# Reading a nanobody interface with a Rothia chemotaxis protein

The starting design is a nanobody that sits against a chemotaxis protein from Rothia, mainly through its CDR1 and CDR3 loops.

Target sequence: MSNPVDSRQTVYGIPENIAYVHSEEFAKYSPTATYLANLANGELSVLQDSASIIWSIFEDPMSLQDAIDVLCEMYEQPIETMGPQIEGFIPELLSKGLLEAR

Starting nanobody: EVQLVESGGGVVQPGGSLRLSCAASGFTLRNYFLYWYRQAAGIERELIASILSRDSTSYVDSVKGRFTISRDNSENTMYLQMNSLRAEDTGLYYCAAADMLKFSIDREELYWGQGTLVTVSS

Residues are numbered sequentially along each chain, not by an antibody scheme. Every structure and outcome here is a computed prediction, not a laboratory measurement.

In CDR3, Phe103 and Ile105 lie against largely hydrophobic surfaces around target Phe89, while Asp106 pairs with a target strand at Val46. In CDR1, Phe33 and Tyr35 meet the region around target Asp49. Each variant is built on the best design so far, and its replacements carry forward only if it ranks higher.

## Around target Asp49 and along CDR3

The first variant changes binder Tyr35 to Gln and Asp106 to Trp. Tyr35 rests on target Pro31 and hydrogen-bonds to target Asp49, while Asp106 bonds to the backbone of target Val46. Modeling suggests that the pair greatly loosens binding compared with the start. No reliable placement emerges, so new contacts cannot be read. Disturbed hydrogen bonding at either site is a possible cause.

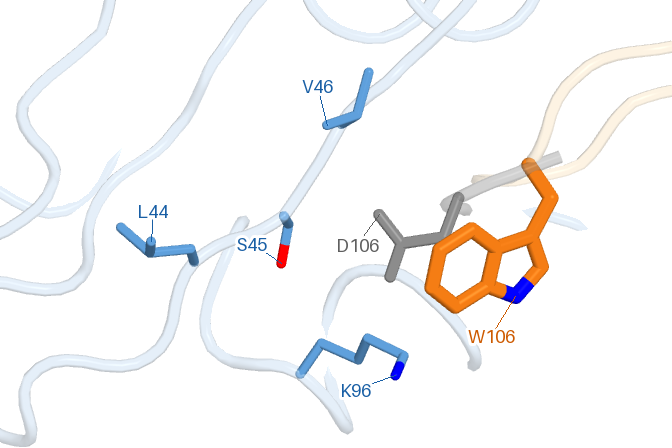
Binder Asp106 to Trp, with the old side chain gray, the new one orange, and target Leu44, Ser45, Val46 and Lys96 blue. The close-ups each come from a single predicted structure, whose polar contacts are dashed; only those that persist from model to model count as bonds in the text.

Next, binder Tyr35 to Leu comes with Arg107 to Glu. The tyrosine contacts target Pro31 and Asp49, whereas the arginine only grazes target Gln48. With these replacements, the complex is predicted to weaken, and its geometry is uncertain. Leucine cannot supply tyrosine's hydrogen bond, but the charge reversal could also contribute.

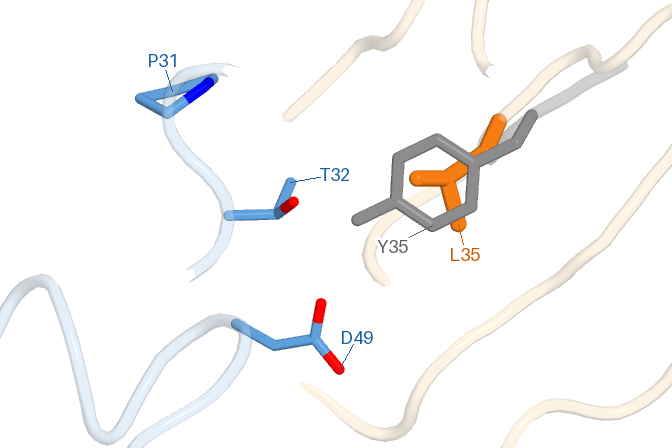
Binder Tyr35 to Leu beside target Pro31, Thr32 and Asp49.

Another variant combines Ile105 to Met, Asp106 to Ile and Glu109 to Lys in CDR3. Ile105 nestles among target Leu47, Phe89, Glu92, Leu93 and Lys96, Asp106 holds target Val46, and Glu109 has no lasting contact. Predicted binding drops sharply. The nanobody finds no dependable position, perhaps because a hydrophobic anchor and its polar neighbor change together.

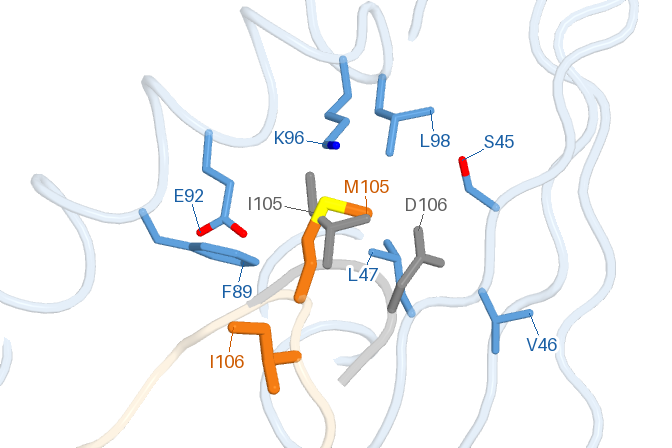
Binder Ile105 to Met and Asp106 to Ile, with target Ser45, Val46, Leu47, Phe89 and Lys96.

Binder Tyr35 to Trp and Ala98 to Asp alter two residues that touch target Asp49, the tyrosine also meeting target Pro31. The calculation suggests looser binding than in the best design so far. Without a trustworthy pose the reason is conjecture: the added carboxylate may repel target Asp49, or tryptophan may crowd the site.

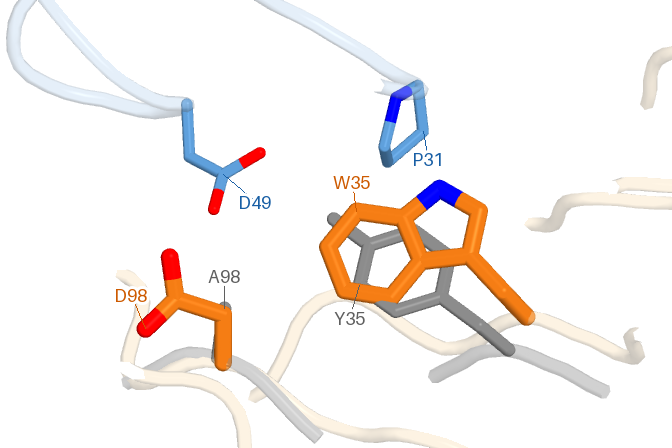
Binder Tyr35 to Trp and Ala98 to Asp near target Pro31 and Asp49.

Binder Ala98 to His enlarges the residue against target Asp49, while Ile105 to Glu puts a charge where isoleucine meets target Leu47, Phe89 and Leu93. The complex is expected to weaken greatly as a result. No clear arrangement is predicted. Burying a carboxylate among hydrophobic groups is usually costly, and histidine may also lack room.

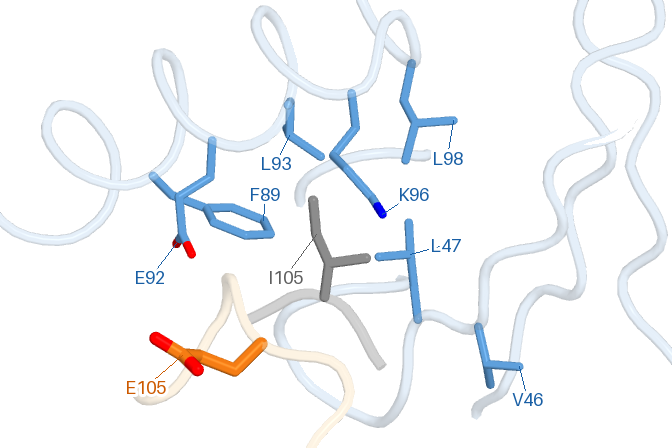
Binder Ile105 to Glu, laid onto the earlier design's pose, among target Leu47, Phe89, Glu92, Leu93 and Lys96.

A further variant changes binder Ala98 to Arg, Phe103 to Glu and Ile105 to Tyr. Ala98 touches target Asp49; Phe103 covers target Ser50, Ala51, Ile54, Gln85, Ile86 and Phe89; and Ile105 fills the neighboring pocket. Computed binding falls steeply, leaving the pose unresolved. A charge on a hydrophobic patch and extra bulk at the other sites are all plausible causes.

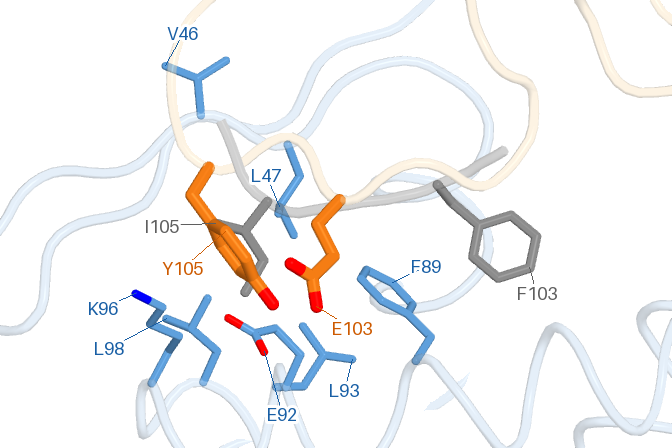
Binder Ile105 to Tyr and Phe103 to Glu, with target Leu47, Phe89, Glu92, Leu93 and Lys96.

## Target Pro31, Tyr75 and the Val46 strand

Binder Tyr35 to Asn is paired with Ser104 to Tyr. Tyr35 engages target Pro31 and Asp49, while Ser104 brushes target Ala51, Phe89 and Glu92. The modeled complex suggests that this pair tightens binding, and both replacements carry forward.

Asn35 only skims target Pro31, and Tyr104 lightly touches target Leu47, Ala51 and Phe89, which explains little. Nearby, however, binder Phe103 gains target Met82, and binder Asp106 gains contact with target Ser45 and a salt bridge to target Lys96. CDR3 may be settling more favorably, though neither replacement can be credited alone.

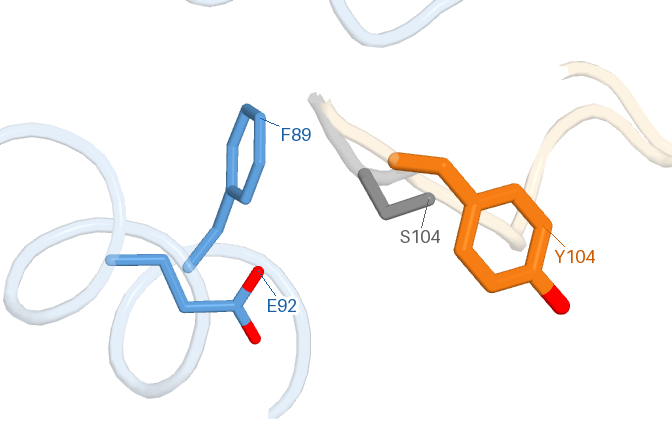
Binder Ser104 to Tyr beside target Phe89 and Glu92.

On this new background, binder Asn35 to Tyr joins Ser53 to Leu and Ser58 to Asn. Asn35 hardly reaches target Pro31, and neither CDR2 serine has a steady contact. Owing to these replacements, the predicted complex strengthens greatly, making this the best design so far.

Tyr35 regains target Pro31 and Asp49, Leu53 lies against target Ile53, Met74 and Tyr75, and Asn58 makes no consistent contact. Binder Arg54 also gains a hydrogen bond to the backbone of target Glu73. Covering a hydrophobic patch while adding hydrogen bonds probably accounts for the gain.

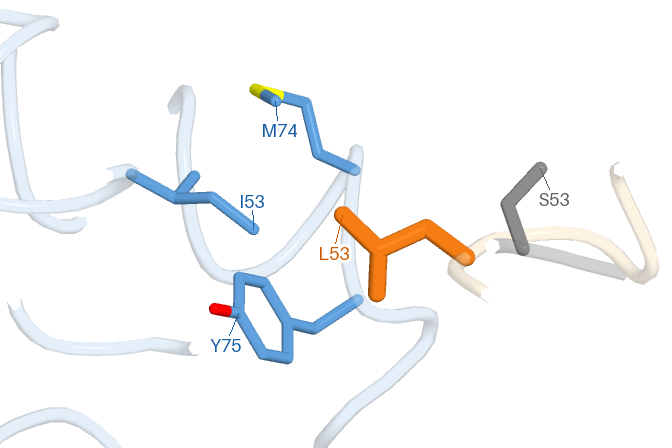
Binder Ser53 to Leu with target Ile53, Met74 and Tyr75.

Next come binder Tyr35 to Ile and Asp106 to Gly. Tyr35 again meets target Pro31 and Asp49, and Asp106 now engages target Ser45, Val46 and Lys96. Given this pair, predicted binding drops heavily, and no convincing pose remains. Glycine cannot form the salt bridge and may make the paired backbone too flexible, while isoleucine lacks tyrosine's hydroxyl.

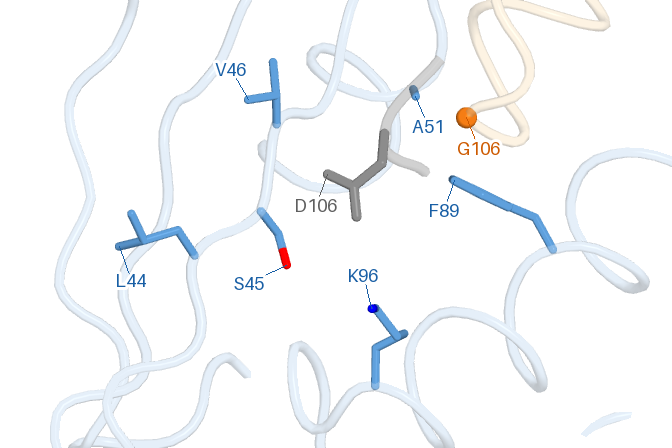
Binder Asp106 to Gly, laid onto the earlier design's pose, near target Leu44, Ser45, Val46 and Lys96.

Binder Tyr35 to Phe and Asp106 to Tyr alter the same residues, with the same target partners. The model points to much looser binding than in the best design so far. Phe35 keeps target Pro31 but loses the bond to target Asp49. Tyr106 hydrogen-bonds to target Lys96, giving up the salt bridge and the strand contacts. Binder Phe103 also loses target Ala51, and binder Glu108 its bond to target Gln48. Since an earlier variant improves without Tyr35, the disrupted strand pairing is the likelier cause.

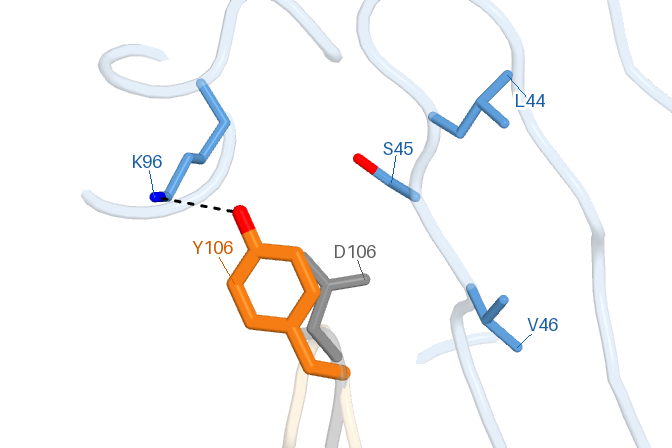
Binder Asp106 to Tyr beside target Leu44, Ser45, Val46 and Lys96.

## Target Gln48 and the neighboring helices

Binder Phe103 to Leu comes with Glu108 to Gly. Here Phe103 contacts target Ser50, Ala51, Ile54, Gln85 and Phe89. Glu108 hydrogen-bonds to target Gln48 but sits against the like charge of target Asp49. With both replaced, the modeled complex weakens.

Leu103 keeps most of the patch but loses target Ala51, and Gly108 bonds to target Gln48 through its backbone. The framework gains contacts with target Tyr29 and Ser30, while binder Leu101 loses target Gln77. Reduced packing by the two smaller residues may explain the decline.

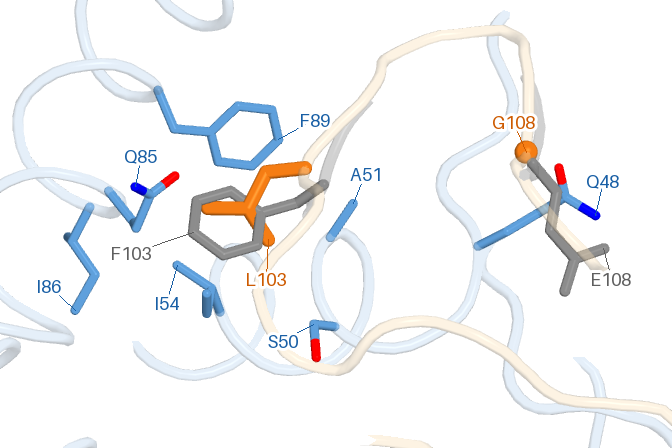
Binder Phe103 to Leu and Glu108 to Gly, with target Gln48, Ser50, Ala51, Ile54 and Phe89.

Binder Phe33 to Ser removes a ring lying on target Asp49, Ser50, Ile53 and Tyr75, while Glu108 to His changes the residue beside target Gln48 and Asp49. Predicted binding stays about level, so neither is kept. Ser33 just reaches target Asp49, His108 rests on target Gln48 and Asp49, and binder Arg54 gains packing against target Met74. Relief of charge repulsion may offset the lost ring, or both changes may matter little.

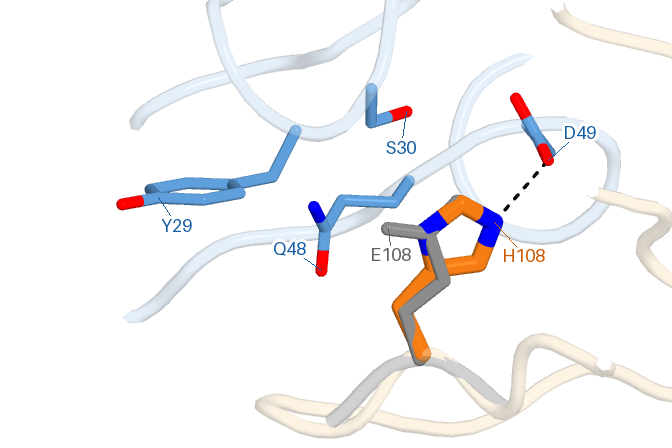
Binder Glu108 to His with target Tyr29, Ser30, Gln48 and Asp49.

Binder Arg54 to Ala and Leu101 to Gly both remove bulk. Arg54 bonds to the backbone of target Glu73 and Met74 and leans on target Glu76; Leu101 touches target Gln77 and Met82. The modeled complex suggests that binding loosens. Ala54 has no stable contact, Gly101 only grazes target Ser50 and Gln85, and binder Phe103 loses target Ala51. Either longer side chain could be helping to secure this edge.

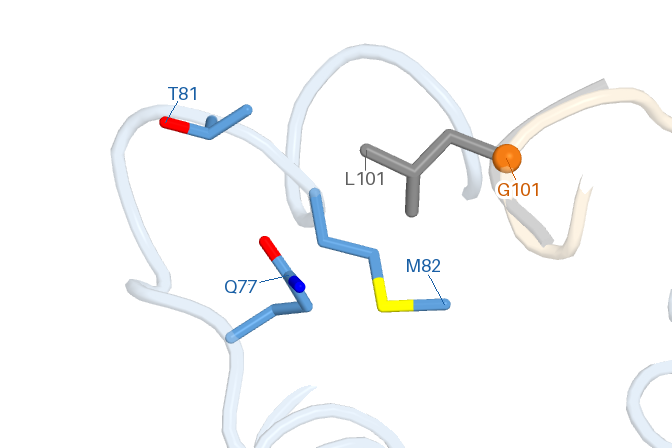
Binder Leu101 to Gly near target Gln77, Thr81 and Met82.

Another variant combines binder Asn31 to Thr, Phe33 to Asn and Phe103 to Thr. Asn31 hydrogen-bonds to target Gln77, and the rings cover the patches around target Tyr75 and Phe89, respectively. Together, the replacements are predicted to weaken the complex severely. Its arrangement cannot be assigned with confidence. Because losing Phe33 is tolerated in another pairing, suspicion falls more on the loss of Phe103, though it is not isolated.

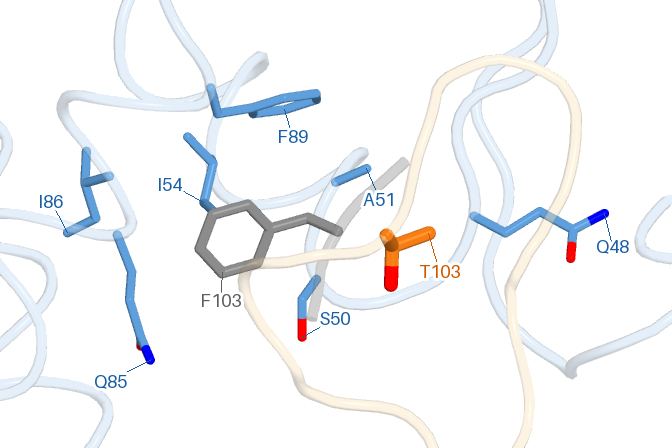
Binder Phe103 to Thr among target Ser50, Ala51, Ile54, Gln85, Ile86 and Phe89.

Binder Lys102 to Pro accompanies Phe103 to Met. The lysine brushes target Ser50, and the ring spans target Ser50, Ala51, Ile54, Gln85 and Phe89. Expected binding drops. Met103 retains all those partners and Pro102 skims target Ser50 and Gln85, but binder Leu101 loses target Gln77 and Met82. Proline may bend the loop unfavorably, or methionine may fill the patch less well than a ring.

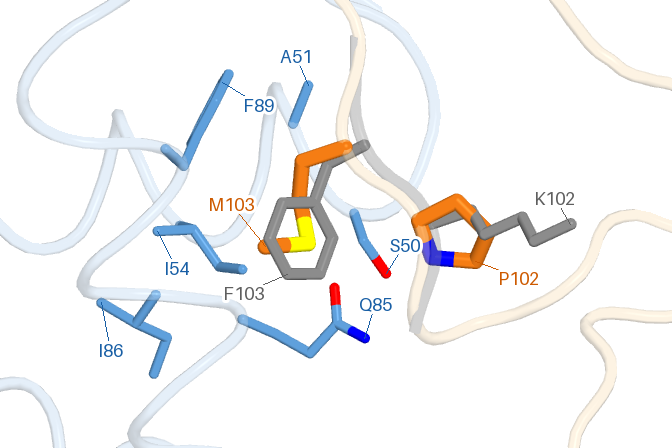
Binder Phe103 to Met and Lys102 to Pro, with target Ser50, Ala51, Ile54, Gln85 and Phe89.

## The CDR2 face and its CDR3 neighbors

Binder Leu52 to Met is combined with Glu108 to Ile. Leu52 scarcely meets target Thr32, while Glu108 bonds to target Gln48 close to the negative target Asp49. The model suggests that these replacements tighten binding, and both carry forward. Met52 reaches target Pro31 and Asp49, and Ile108 lies against target Gln48 and Asp49. Longer reach and the removal of a repulsive charge plausibly outweigh the lost hydrogen bond.

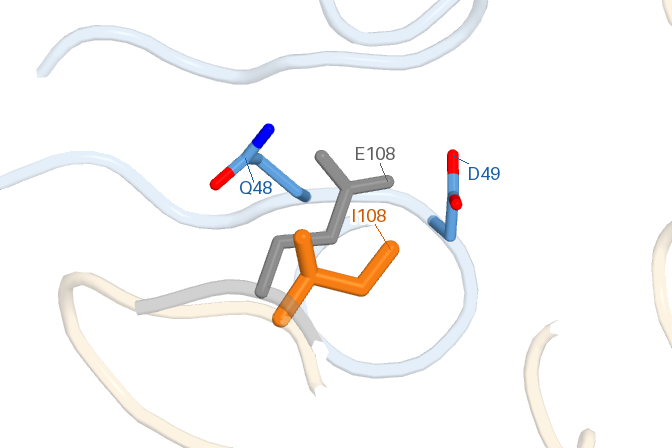
Binder Glu108 to Ile beside target Gln48 and Asp49.

From that design, a variant changes binder Met52 to Val and Tyr59 to Leu. Met52 contacts target Pro31 and Asp49, and Tyr59 lightly touches target Phe26. Owing to this pair, the computed complex weakens. Neither new residue holds a contact, and binder Ile108 loses target Asp49, although binder Phe103 gains target Met82. Valine is probably too short to span the gap that methionine bridges.

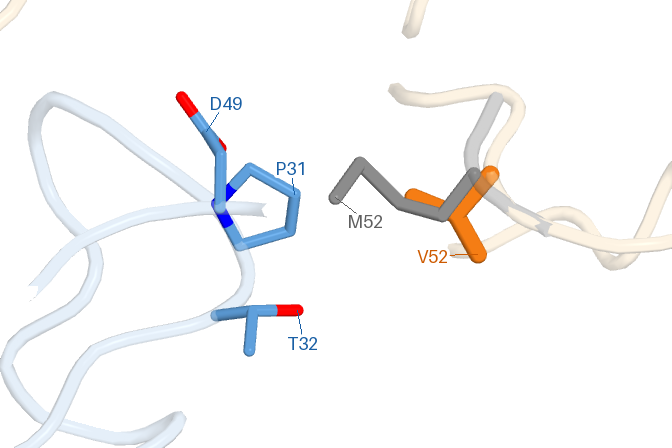
Binder Met52 to Val near target Pro31, Thr32 and Asp49.

Binder Ser50 to Glu comes with Ile105 to Phe. The serine rests on target Pro31, and the isoleucine sits among target Leu47, Phe89, Glu92, Leu93, Lys96 and Leu98. Predicted binding drops a long way. Glu50 only brushes target Pro31 and Thr32, while Phe105 keeps the pocket except for target Leu98. Binder Leu53 gains target Met74, but binder Met52, Arg54 and Leu101 lose contacts with target Asp49, Met74 and Gln77, respectively. The larger side chains may shift how the whole nanobody sits.

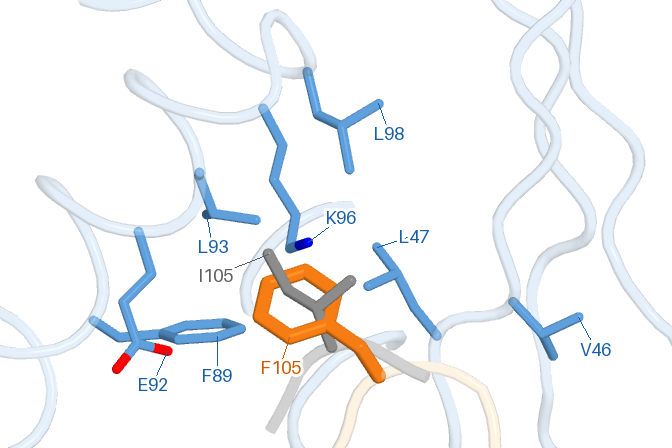
Binder Ile105 to Phe among target Leu47, Phe89, Glu92, Leu93, Lys96 and Leu98.

## The whole interface

The best design overall carries Leu52 to Met, Ser53 to Leu, Ser58 to Asn, Ser104 to Tyr and Glu108 to Ile, with Tyr35 as in the start. It ranks far above the starting design, and its interface is confidently predicted.

Final nanobody: EVQLVESGGGVVQPGGSLRLSCAASGFTLRNYFLYWYRQAAGIERELIASIMLRDSTNYVDSVKGRFTISRDNSENTMYLQMNSLRAEDTGLYYCAAADMLKFYIDRIELYWGQGTLVTVSS

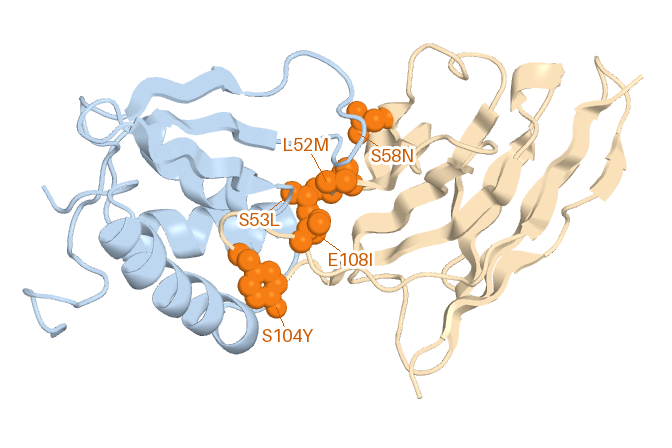
The final complex, with the target pale blue, the binder pale orange, and side chains that differ from the start as orange spheres.

For this target, the predictions favor a CDR3 with an aromatic Phe103 against the target helices, a branched hydrophobic Ile105 in the adjoining pocket, and Asp106 pairing with target Val46 while forming a salt bridge to target Lys96. Around target Pro31 and Asp49, they favor the binder's hydrogen-bonding Tyr35, long Met52, small Ala98 and uncharged Ile108, although Tyr35 is not indispensable. On the side around target Tyr75, they favor hydrophobic binder Leu53 and Leu101, with binder Arg54 reaching the target backbone.

Because every variant combines replacements, these preferences remain inferences. They argue against charges at binder positions 103 and 105, acidic side chains facing target Asp49, extra bulk at binder positions 50, 98 and 105, and any replacement that sacrifices the strand pairing at Asp106.